# Side-chain preferences at a minibinder interface with RlmH

A loop phenylalanine, flanked by aliphatic side chains and a border of polar ones, marks the site considered here. The target is the 23S rRNA (pseudouridine(1915)-N(3))-methyltransferase RlmH from Candidatus Woesearchaeota, and its partner is a 76-residue minibinder.

Target sequence: MLLIFLMKINFVVVGKLKQEFVDCVLDYEKRLHKYCNFKIFHIKEKSNLNQEADLIVPKLKGFIVVLAQEGKQFSSASLAELIKGKDEMTFVIGSHLGLSYKIKAKANLLLSFSKMTLPHQIARLVLTEQVYRAFSILNNRKYHK

Starting design: GDEGVLDKRVIKAMFSYFVKKKDRRKFVKAVKDLFMELTGREDKEKQKALDRLAEEAEKIPPEELFEKAIKILFSR

Predicted complex (target, then binder):
Amino acid sequence: MLLIFLMKINFVVVGKLKQEFVDCVLDYEKRLHKYCNFKIFHIKEKSNLNQEADLIVPKLKGFIVVLAQEGKQFSSASLAELIKGKDEMTFVIGSHLGLSYKIKAKANLLLSFSKMTLPHQIARLVLTEQVYRAFSILNNRKYHK
Amino acid sequence: GDEGVLDKRVIKAMFSYFVKKKDRRKFVKAVKDLFMELTGREDKEKQKALDRLAEEAEKIPPEELFEKAIKILFSR
Repeated sequence: MLLIFLMKINFVVVGKLKQEFVDCVLDYEKRLHKYCNFKIFHIKEKSNLNQEADLIVPKLKGFIVVLAQEGKQFSSASLAELIKGKDEMTFVIGSHLGLSYKIKAKANLLLSFSKMTLPHQIARLVLTEQVYRAFSILNNRKYHK
Repeated sequence: GDEGVLDKRVIKAMFSYFVKKKDRRKFVKAVKDLFMELTGREDKEKQKALDRLAEEAEKIPPEELFEKAIKILFSR
């Protein structure tokens, strides 16, 4: 009953994880269900990024965050503040080919975890862990009300 | 709050990826950059230690590199 009122978090991810990342990513995705209405949409990688974008666009809901090297860098605390108070957010993670500019143009925020180019597999792992950490931070602060 | 310490499993996944690509220096630099940004900066001692580790990364065995990185990140 109370879970119906949880914030909605959508991940839109392009391509497949390599086996060495699967267990850790799935563990954090499972844990996210404790804090939010979590959904993940797997998009088939396309060599034509505009065709890929046509598959992504229908999944973009609420506040749109696109992972991009040129994006703004956030600390764990700042990411928690970004998530706080929103009804629905969608995080978009491209393949090693990146994302169409069409998708980046639809973002409310471009997000980066590192000035160095991170492989998309690692960026997905980091995003998943950091979103979970953000909810852990926010739950520690429930007492302050 | 949250200290911004990375999960060891994230660091291990990064290690496996960069060691497979035979780029141990890049592993240390990527972990340093990620750690400093996620914590909001300000641990100069860990920053210096990671810089020194990056300089010697190719001179030490991969297992030792991972353990040294973990020791630096999770000290204290």

That phenylalanine, Phe113, faces the binder's second helix, as do target Gln73, Ser114 and Val126. The binder's first helix lies along target Phe21, Pro119, Ile122 and Leu125, while its N-terminal loop reaches target Tyr28, Glu129 and Arg133. All structures and binding effects described here are computed, and none is measured. Each step edits the best design so far and is compared with it.

## 1. G4D/L38H

G4D/L38H likely disfavors complex formation. Binder Leu38 rests against target Phe113 and Gln130 and shares a backbone hydrogen bond with Ser76. Histidine adds a hydrogen bond to Gln130 but gives up Phe113 and Ser76, while binder Asp4 gains a backbone hydrogen bond with target Arg133. The new polar contacts may not repay those losses, and the starting design is kept.

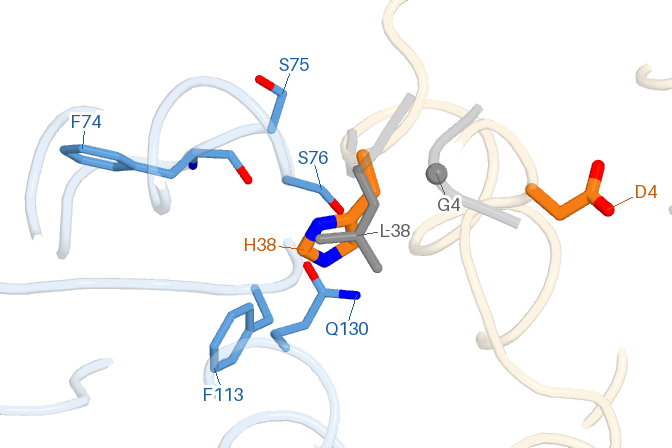
L38H and G4D near target Ser76, Phe113 and Gln130, with old side chains in gray, new ones in orange and target residues in blue. Throughout, dashed lines are the polar contacts of just the one model drawn; the text goes by what most predictions agree on, which may be fewer bonds.

## 2. Y17K/L38N

When Y17K/L38N is modeled, the complex is strongly destabilized. Binder Tyr17 normally covers target Pro119 and Ile122, and binder Leu38 covers target Phe113. The variant cannot be placed reliably, so its contacts are unknown. Putting polar groups against both nonpolar patches is a plausible cause, and neither edit is retained.

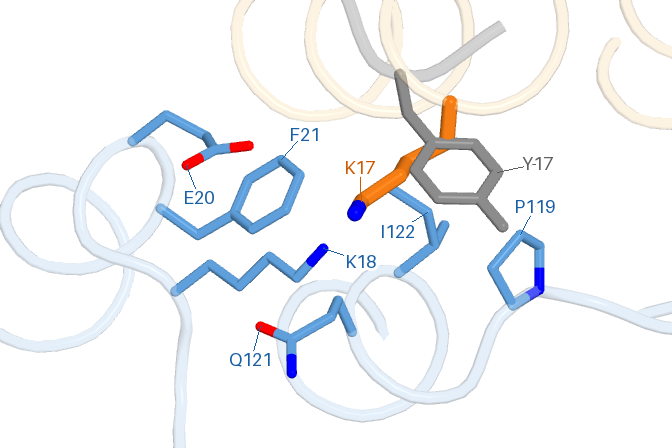
Y17K with target Phe21, Pro119 and Ile122.

## 3. A30T

With A30T, the binder likely ranks above the best design so far, and the edit is carried forward. In the second helix, alanine and threonine alike only graze target Met116 and Leu118. Elsewhere, binder Asp7 gains a backbone hydrogen bond with target Glu129, and binder Arg9 leaves target Cys24. The gain belongs to this single edit, although its local contacts do not explain it.

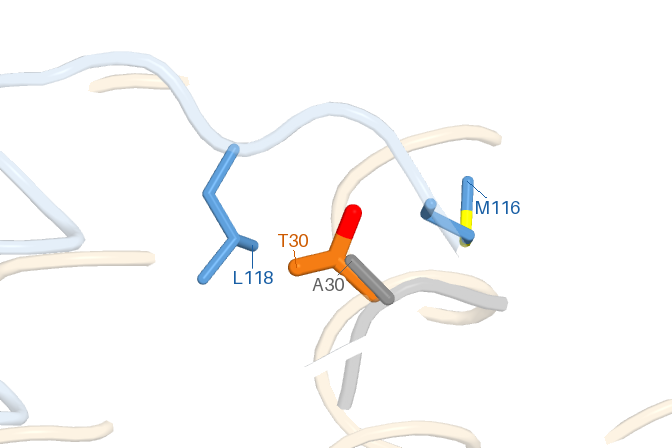
A30T with target Met116 and Leu118.

## 4. L34V

L34V is expected to leave the strength of the complex about unchanged. Binder Leu34, in the second helix, sits against target Phe113, Ser114 and Val126. The shorter valine only brushes these residues and Leu118, and binder Asp33 loses contact with target Met116. A somewhat smaller branched hydrocarbon appears tolerable here, but leucine stays.

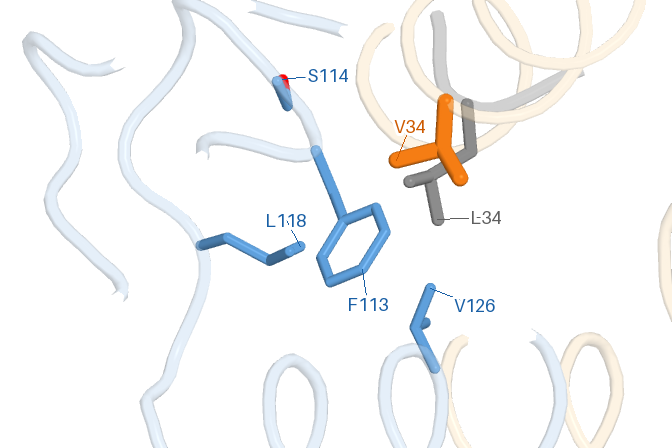
L34V among target Phe113, Ser114, Leu118 and Val126.

## 5. L6V/L34A

Relative to the best design so far, L6V/L34A is predicted to make a much poorer binder. Binder position 6, in the loop, stays at the fringe of target Glu129, Gln130 and Arg133. Binder Ala34 keeps only a glancing contact with target Phe113, and binder Lys21 comes near the like-charged target Lys18. Lost packing at position 34 is the likeliest cause, though it is not tested alone. The pair is dropped.

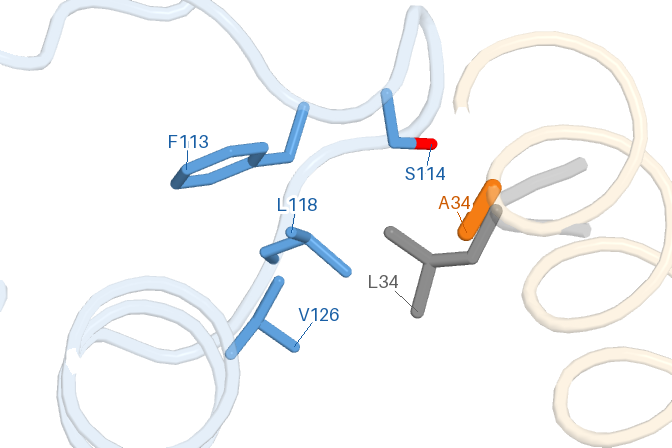
L34A among target Phe113, Ser114, Leu118 and Val126.

## 6. E3Y/L34F

If E3Y/L34F goes ahead, the best design so far is expected to remain the better binder. Neither residue at binder position 3 holds a lasting contact with the target. Binder Phe34 keeps leucine's partners and also reaches target Leu118 and Ile122. Broader contact therefore need not mean a better design, perhaps because a rigid ring fits this space less comfortably. Both edits are set aside.

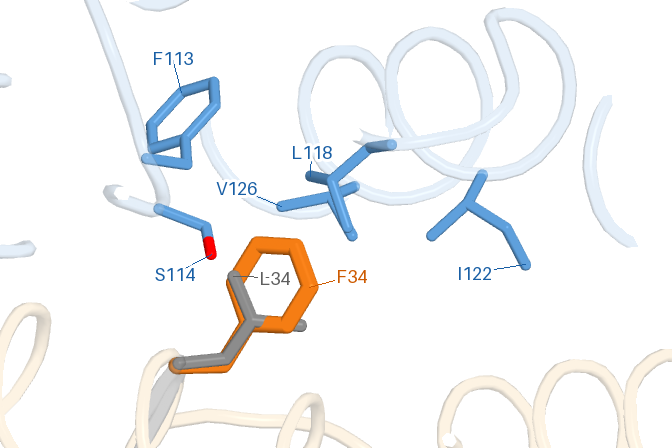
L34F with target Phe113, Leu118, Ile122 and Val126.

## 7. V10M/E37T

V10M/E37T likely favors complex formation. In the first helix, binder Met10 keeps valine's contacts with target Leu125 and Glu129 and extends to Val126. In the second, binder Glu37 merely leans on target Gln73, whereas threonine also hydrogen-bonds to it, lies against target Phe113 and bonds to that residue's backbone. Binder Arg9 regains target Cys24, and binder Asp7 loses its backbone bond with target Glu129. Either edit could supply the gain through a closer fit, and both are carried forward.

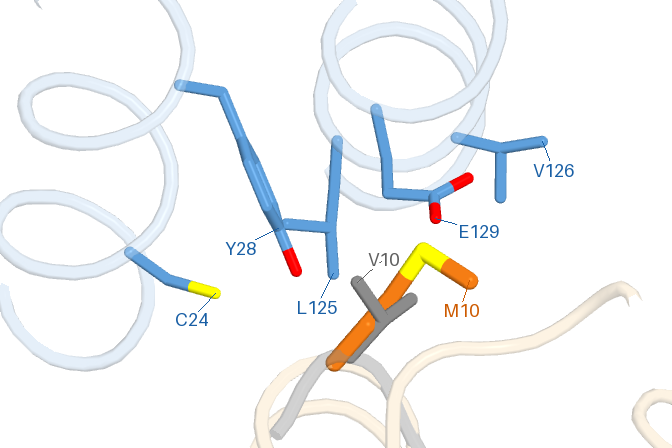
V10M with target Leu125, Val126 and Glu129.

## 8. M14K/K26R

When M14K/K26R is modeled, the complex is greatly destabilized. Beforehand, binder Met14 meets target Ile122, and binder Lys26 meets target Met116. Afterward, no dependable arrangement of the two proteins emerges. K26R conserves charge, whereas M14K brings a charge to a hydrophobic surface where it would have to shed water, making it the stronger suspect. Neither is kept.

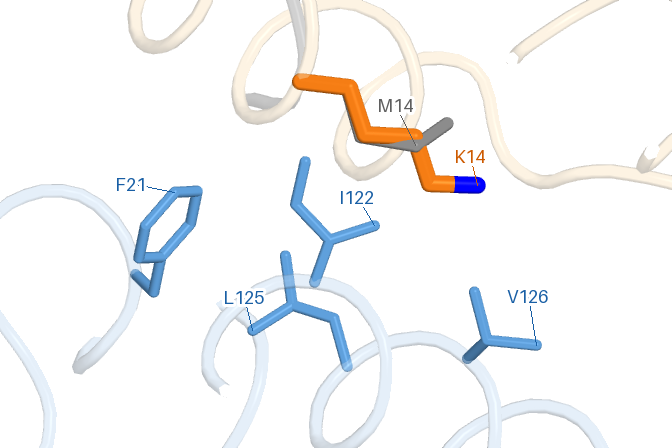
M14K with target Phe21, Ile122, Leu125 and Val126.

## 9. G4F/L34A

With G4F/L34A, the binder likely ranks far below the best design so far. Binder position 4 keeps its backbone hydrogen bond with target Arg133, but binder Ala34 loses leucine's hold on target Phe113 and Val126. Binder Phe18 gains target Pro119, while binder Asp7 ceases to lie against target Glu129. This rejected pair shares L34A with step 5, which supports the inference that alanine is too small.

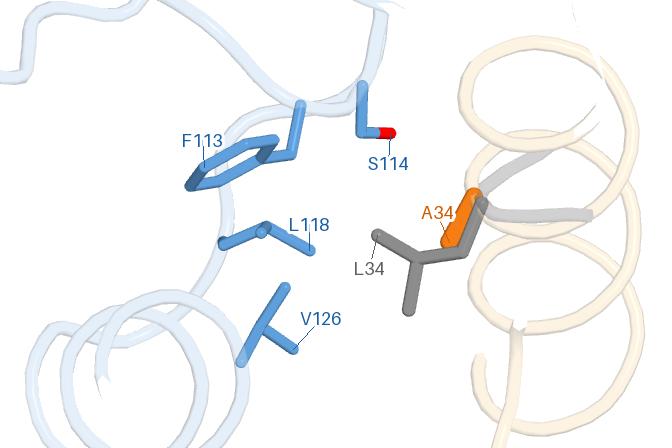
L34A beside target Phe113, Ser114, Leu118 and Val126.

## 10. D33L/T37K

D33L/T37K is expected to weaken the complex substantially. Binder Asp33 hydrogen-bonds to target Ser114 and the backbone of Lys115. Leucine preserves the packing against target Ser114 and Met116 but cannot make those bonds. Binder Lys37 still bonds to target Gln73 but abandons Phe113, and the binder's loop loses backbone bonds with target Gln130 and Arg133. The polar contacts along the second helix probably matter, although the edits cannot be separated. Both are discarded.

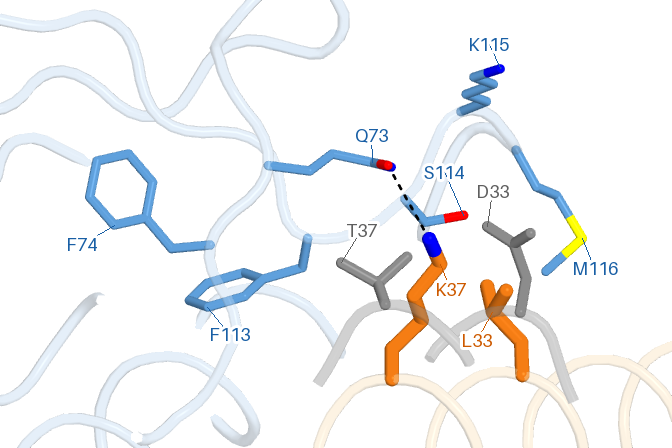
D33L and T37K with target Gln73, Phe113, Ser114, Lys115 and Met116.

## 11. D7N/L34M

Relative to the best design so far, D7N/L34M makes a poorer binder in the computation. Binder Asn7 keeps aspartate's hydrogen bond to target Tyr28 and adds bonds to Glu129 and Tyr143. Binder Met34 retains target Val126 but exchanges Phe113 for Leu118. A flexible, unbranched chain may suit this space less well than leucine or valine, though the loop edit could also be responsible. The pair is not adopted.

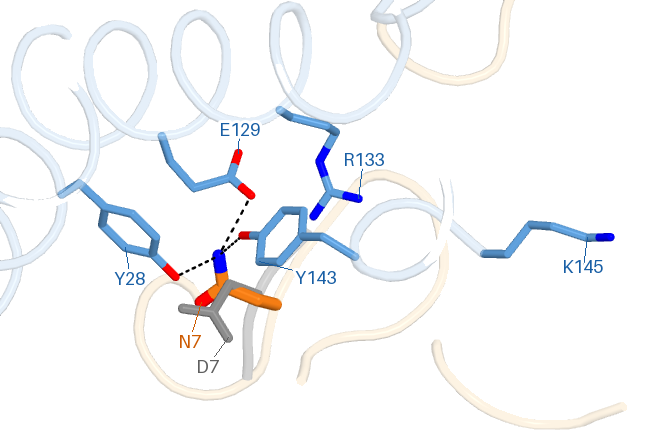
D7N with target Tyr28, Glu129, Arg133 and Tyr143.

## 12. E3L/M10T

If E3L/M10T goes ahead, the best design so far is predicted to be outperformed. Binder position 3 remains peripheral, skimming target Asn140 instead of Lys142. Binder Thr10 gives up methionine's reach to target Val126, keeps Leu125 and hydrogen-bonds to Glu129. Binder Asp7 trades packing for a backbone bond with that glutamate, binder Phe18 meets target Pro119, and binder Lys29 leaves target Met116. Threonine's methyl and hydroxyl plausibly suit this boundary between nonpolar and charged surface, but E3L may contribute. Both edits are carried forward.

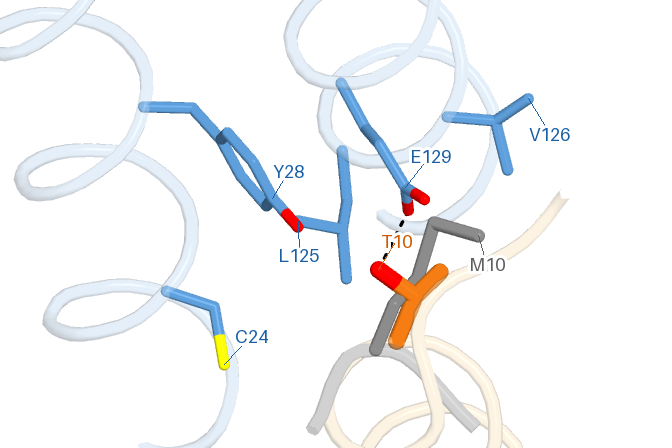
M10T with target Leu125, Val126 and Glu129.

## 13. D7S/M14I

D7S/M14I likely leaves complex formation essentially unaffected. Binder Ser7 maintains the bond to target Tyr28 and replaces a like-charge approach to target Glu129 with a hydrogen bond, though it no longer lies against the tyrosine. Binder Ile14 covers target Ile122 as methionine does. Each replacement may preserve its position's role, or their effects may cancel. The binder keeps Asp7 and Met14.

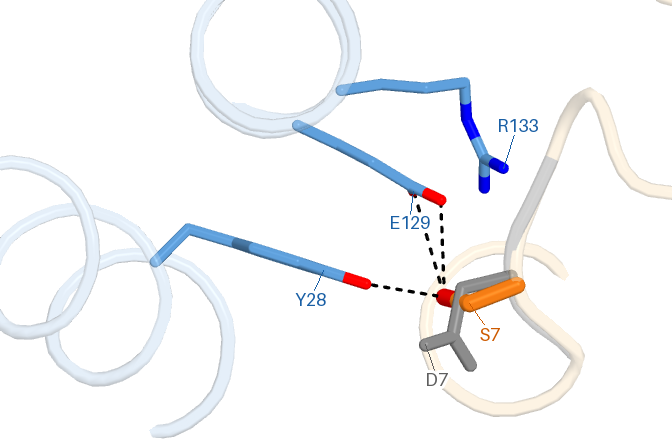
D7S with target Tyr28, Glu129 and Arg133.

## 14. T10W/K21Q

When T10W/K21Q is modeled, the complex is destabilized. Binder Trp10 spreads over target Leu125, Val126 and Glu129, but threonine's hydrogen bond to that glutamate disappears, as does the backbone bond involving binder Asp7. Binder position 21 has no persistent partner in either form. Bulk and lost hydrogen bonds may outweigh gains elsewhere, including a salt bridge from binder Lys20 to target Glu20. The pair is dropped.

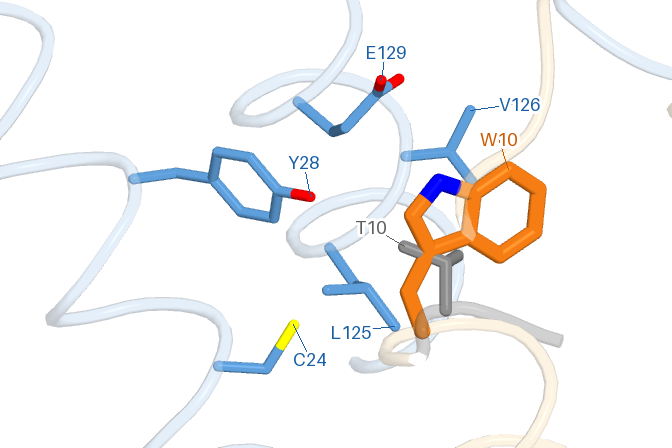
T10W with target Tyr28, Leu125, Val126 and Glu129.

## 15. L34K

With L34K, the binder likely ranks far below the best design so far. Binder Leu34 nestles against target Phe113 and Val126, whereas the lysine variant has no trustworthy placement. This single edit isolates the position, and the cost of burying a charge among hydrophobic side chains is the probable explanation. Leucine stays.

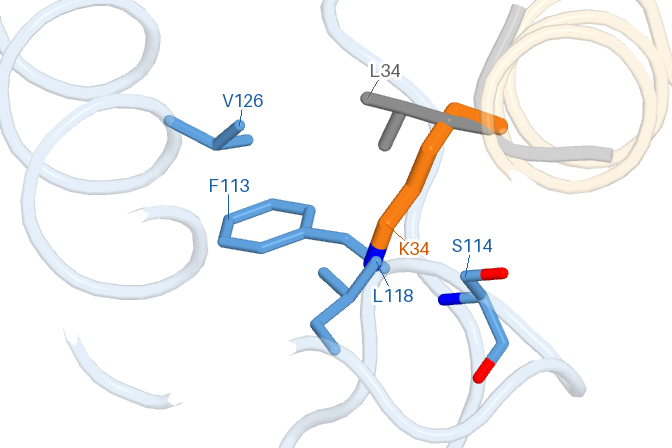
L34K, overlaid on the earlier design's pose, with target Phe113, Ser114, Leu118 and Val126.

## 16. R9M/L34G

R9M/L34G is expected to weaken the complex severely. Binder Arg9, in the first helix, lies on target Cys24 and forms a salt bridge with Asp27, albeit near the like-charged Arg31. Methionine retains only a faint contact with Cys24. Binder Gly34 has no side chain to offer target Phe113 and Val126, and glycine also tends to destabilize helices. Both edits may contribute, and neither is kept.

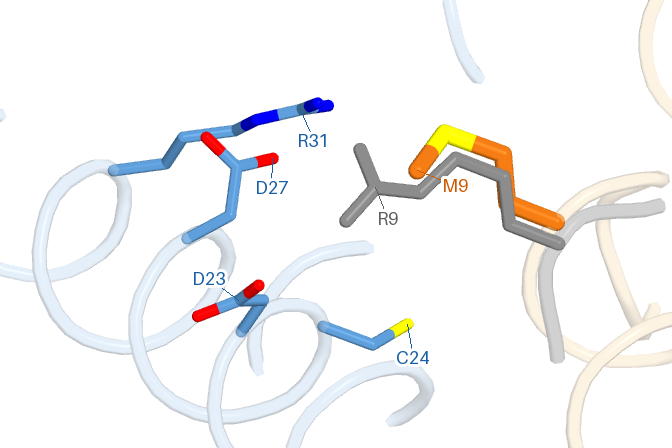
R9M with target Cys24, Asp27 and Arg31.

## 17. K26P

Relative to the best design so far, K26P is predicted to make a poorer binder. Binder Lys26 has only a marginal contact with target Met116, which proline loses. Binder Asp2 gains a salt bridge with target Arg133, while binder Arg41 nears the like-charged target Lys115. Proline lacks a backbone amide hydrogen and may disturb the second helix, a likelier cause than the small direct loss. The edit is rejected.

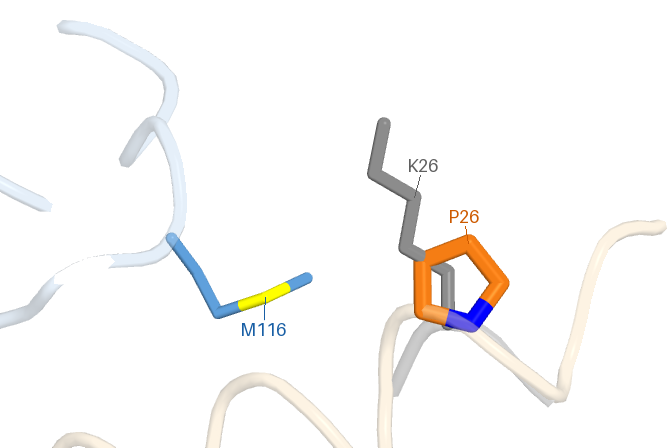
K26P with target Met116.

## The final design and what the target favors

The best design overall comes from step 12 and carries E3L/V10T/A30T/E37T relative to the start. It is predicted to bind far better than the starting design, and its interface is modeled with confidence.

Final design: GDLGVLDKRTIKAMFSYFVKKKDRRKFVKTVKDLFMTLTGREDKEKQKALDRLAEEAEKIPPEELFEKAIKILFSR

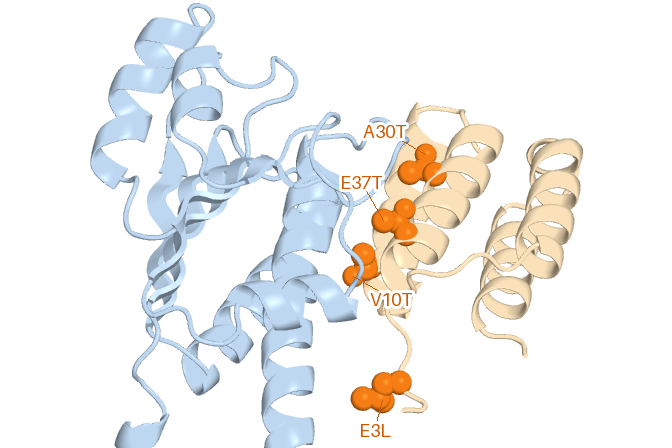
The whole final complex, with the target in pale blue, the binder in pale orange and the side chains that differ from the start as orange spheres.

On the binder's second helix, the predictions favor a medium-sized, branched hydrophobic residue at position 34, facing target Phe113 and Val126. Leucine serves, and valine is about equivalent. Around it they favor binder Leu38 against target Phe113 and Gln130, binder Thr37 against target Gln73 and Phe113, and binder Asp33 bonded to target Ser114 and the Lys115 backbone. Binder Thr30 is the only improvement isolated by a single edit, although its mechanism is unclear.

On the first helix, the favored design sets binder Ala13, Met14, Tyr17 and Phe18 over the nonpolar patch of target Phe21, Pro119 and Ile122. At the polar border, binder Thr10 bonds to target Glu129, binder Arg9 pairs with target Asp27, and the loop's Asp7 bonds to target Tyr28. Serine at binder position 7 and isoleucine at 14 are tolerated together. Binder Gly4 and Val5 secure the loop through backbone bonds with target Arg133.

The predictions argue most directly against lysine at binder position 34 and proline at 26. With the caution due to paired edits, they also disfavor alanine, glycine, phenylalanine or methionine at 34, lysine at 14, 17 or 37, polar replacements at 38, leucine at 33 and tryptophan at 10. Overall, they favor well-fitted hydrophobic side chains at the center of the site and hydrogen-bonding ones at its edge.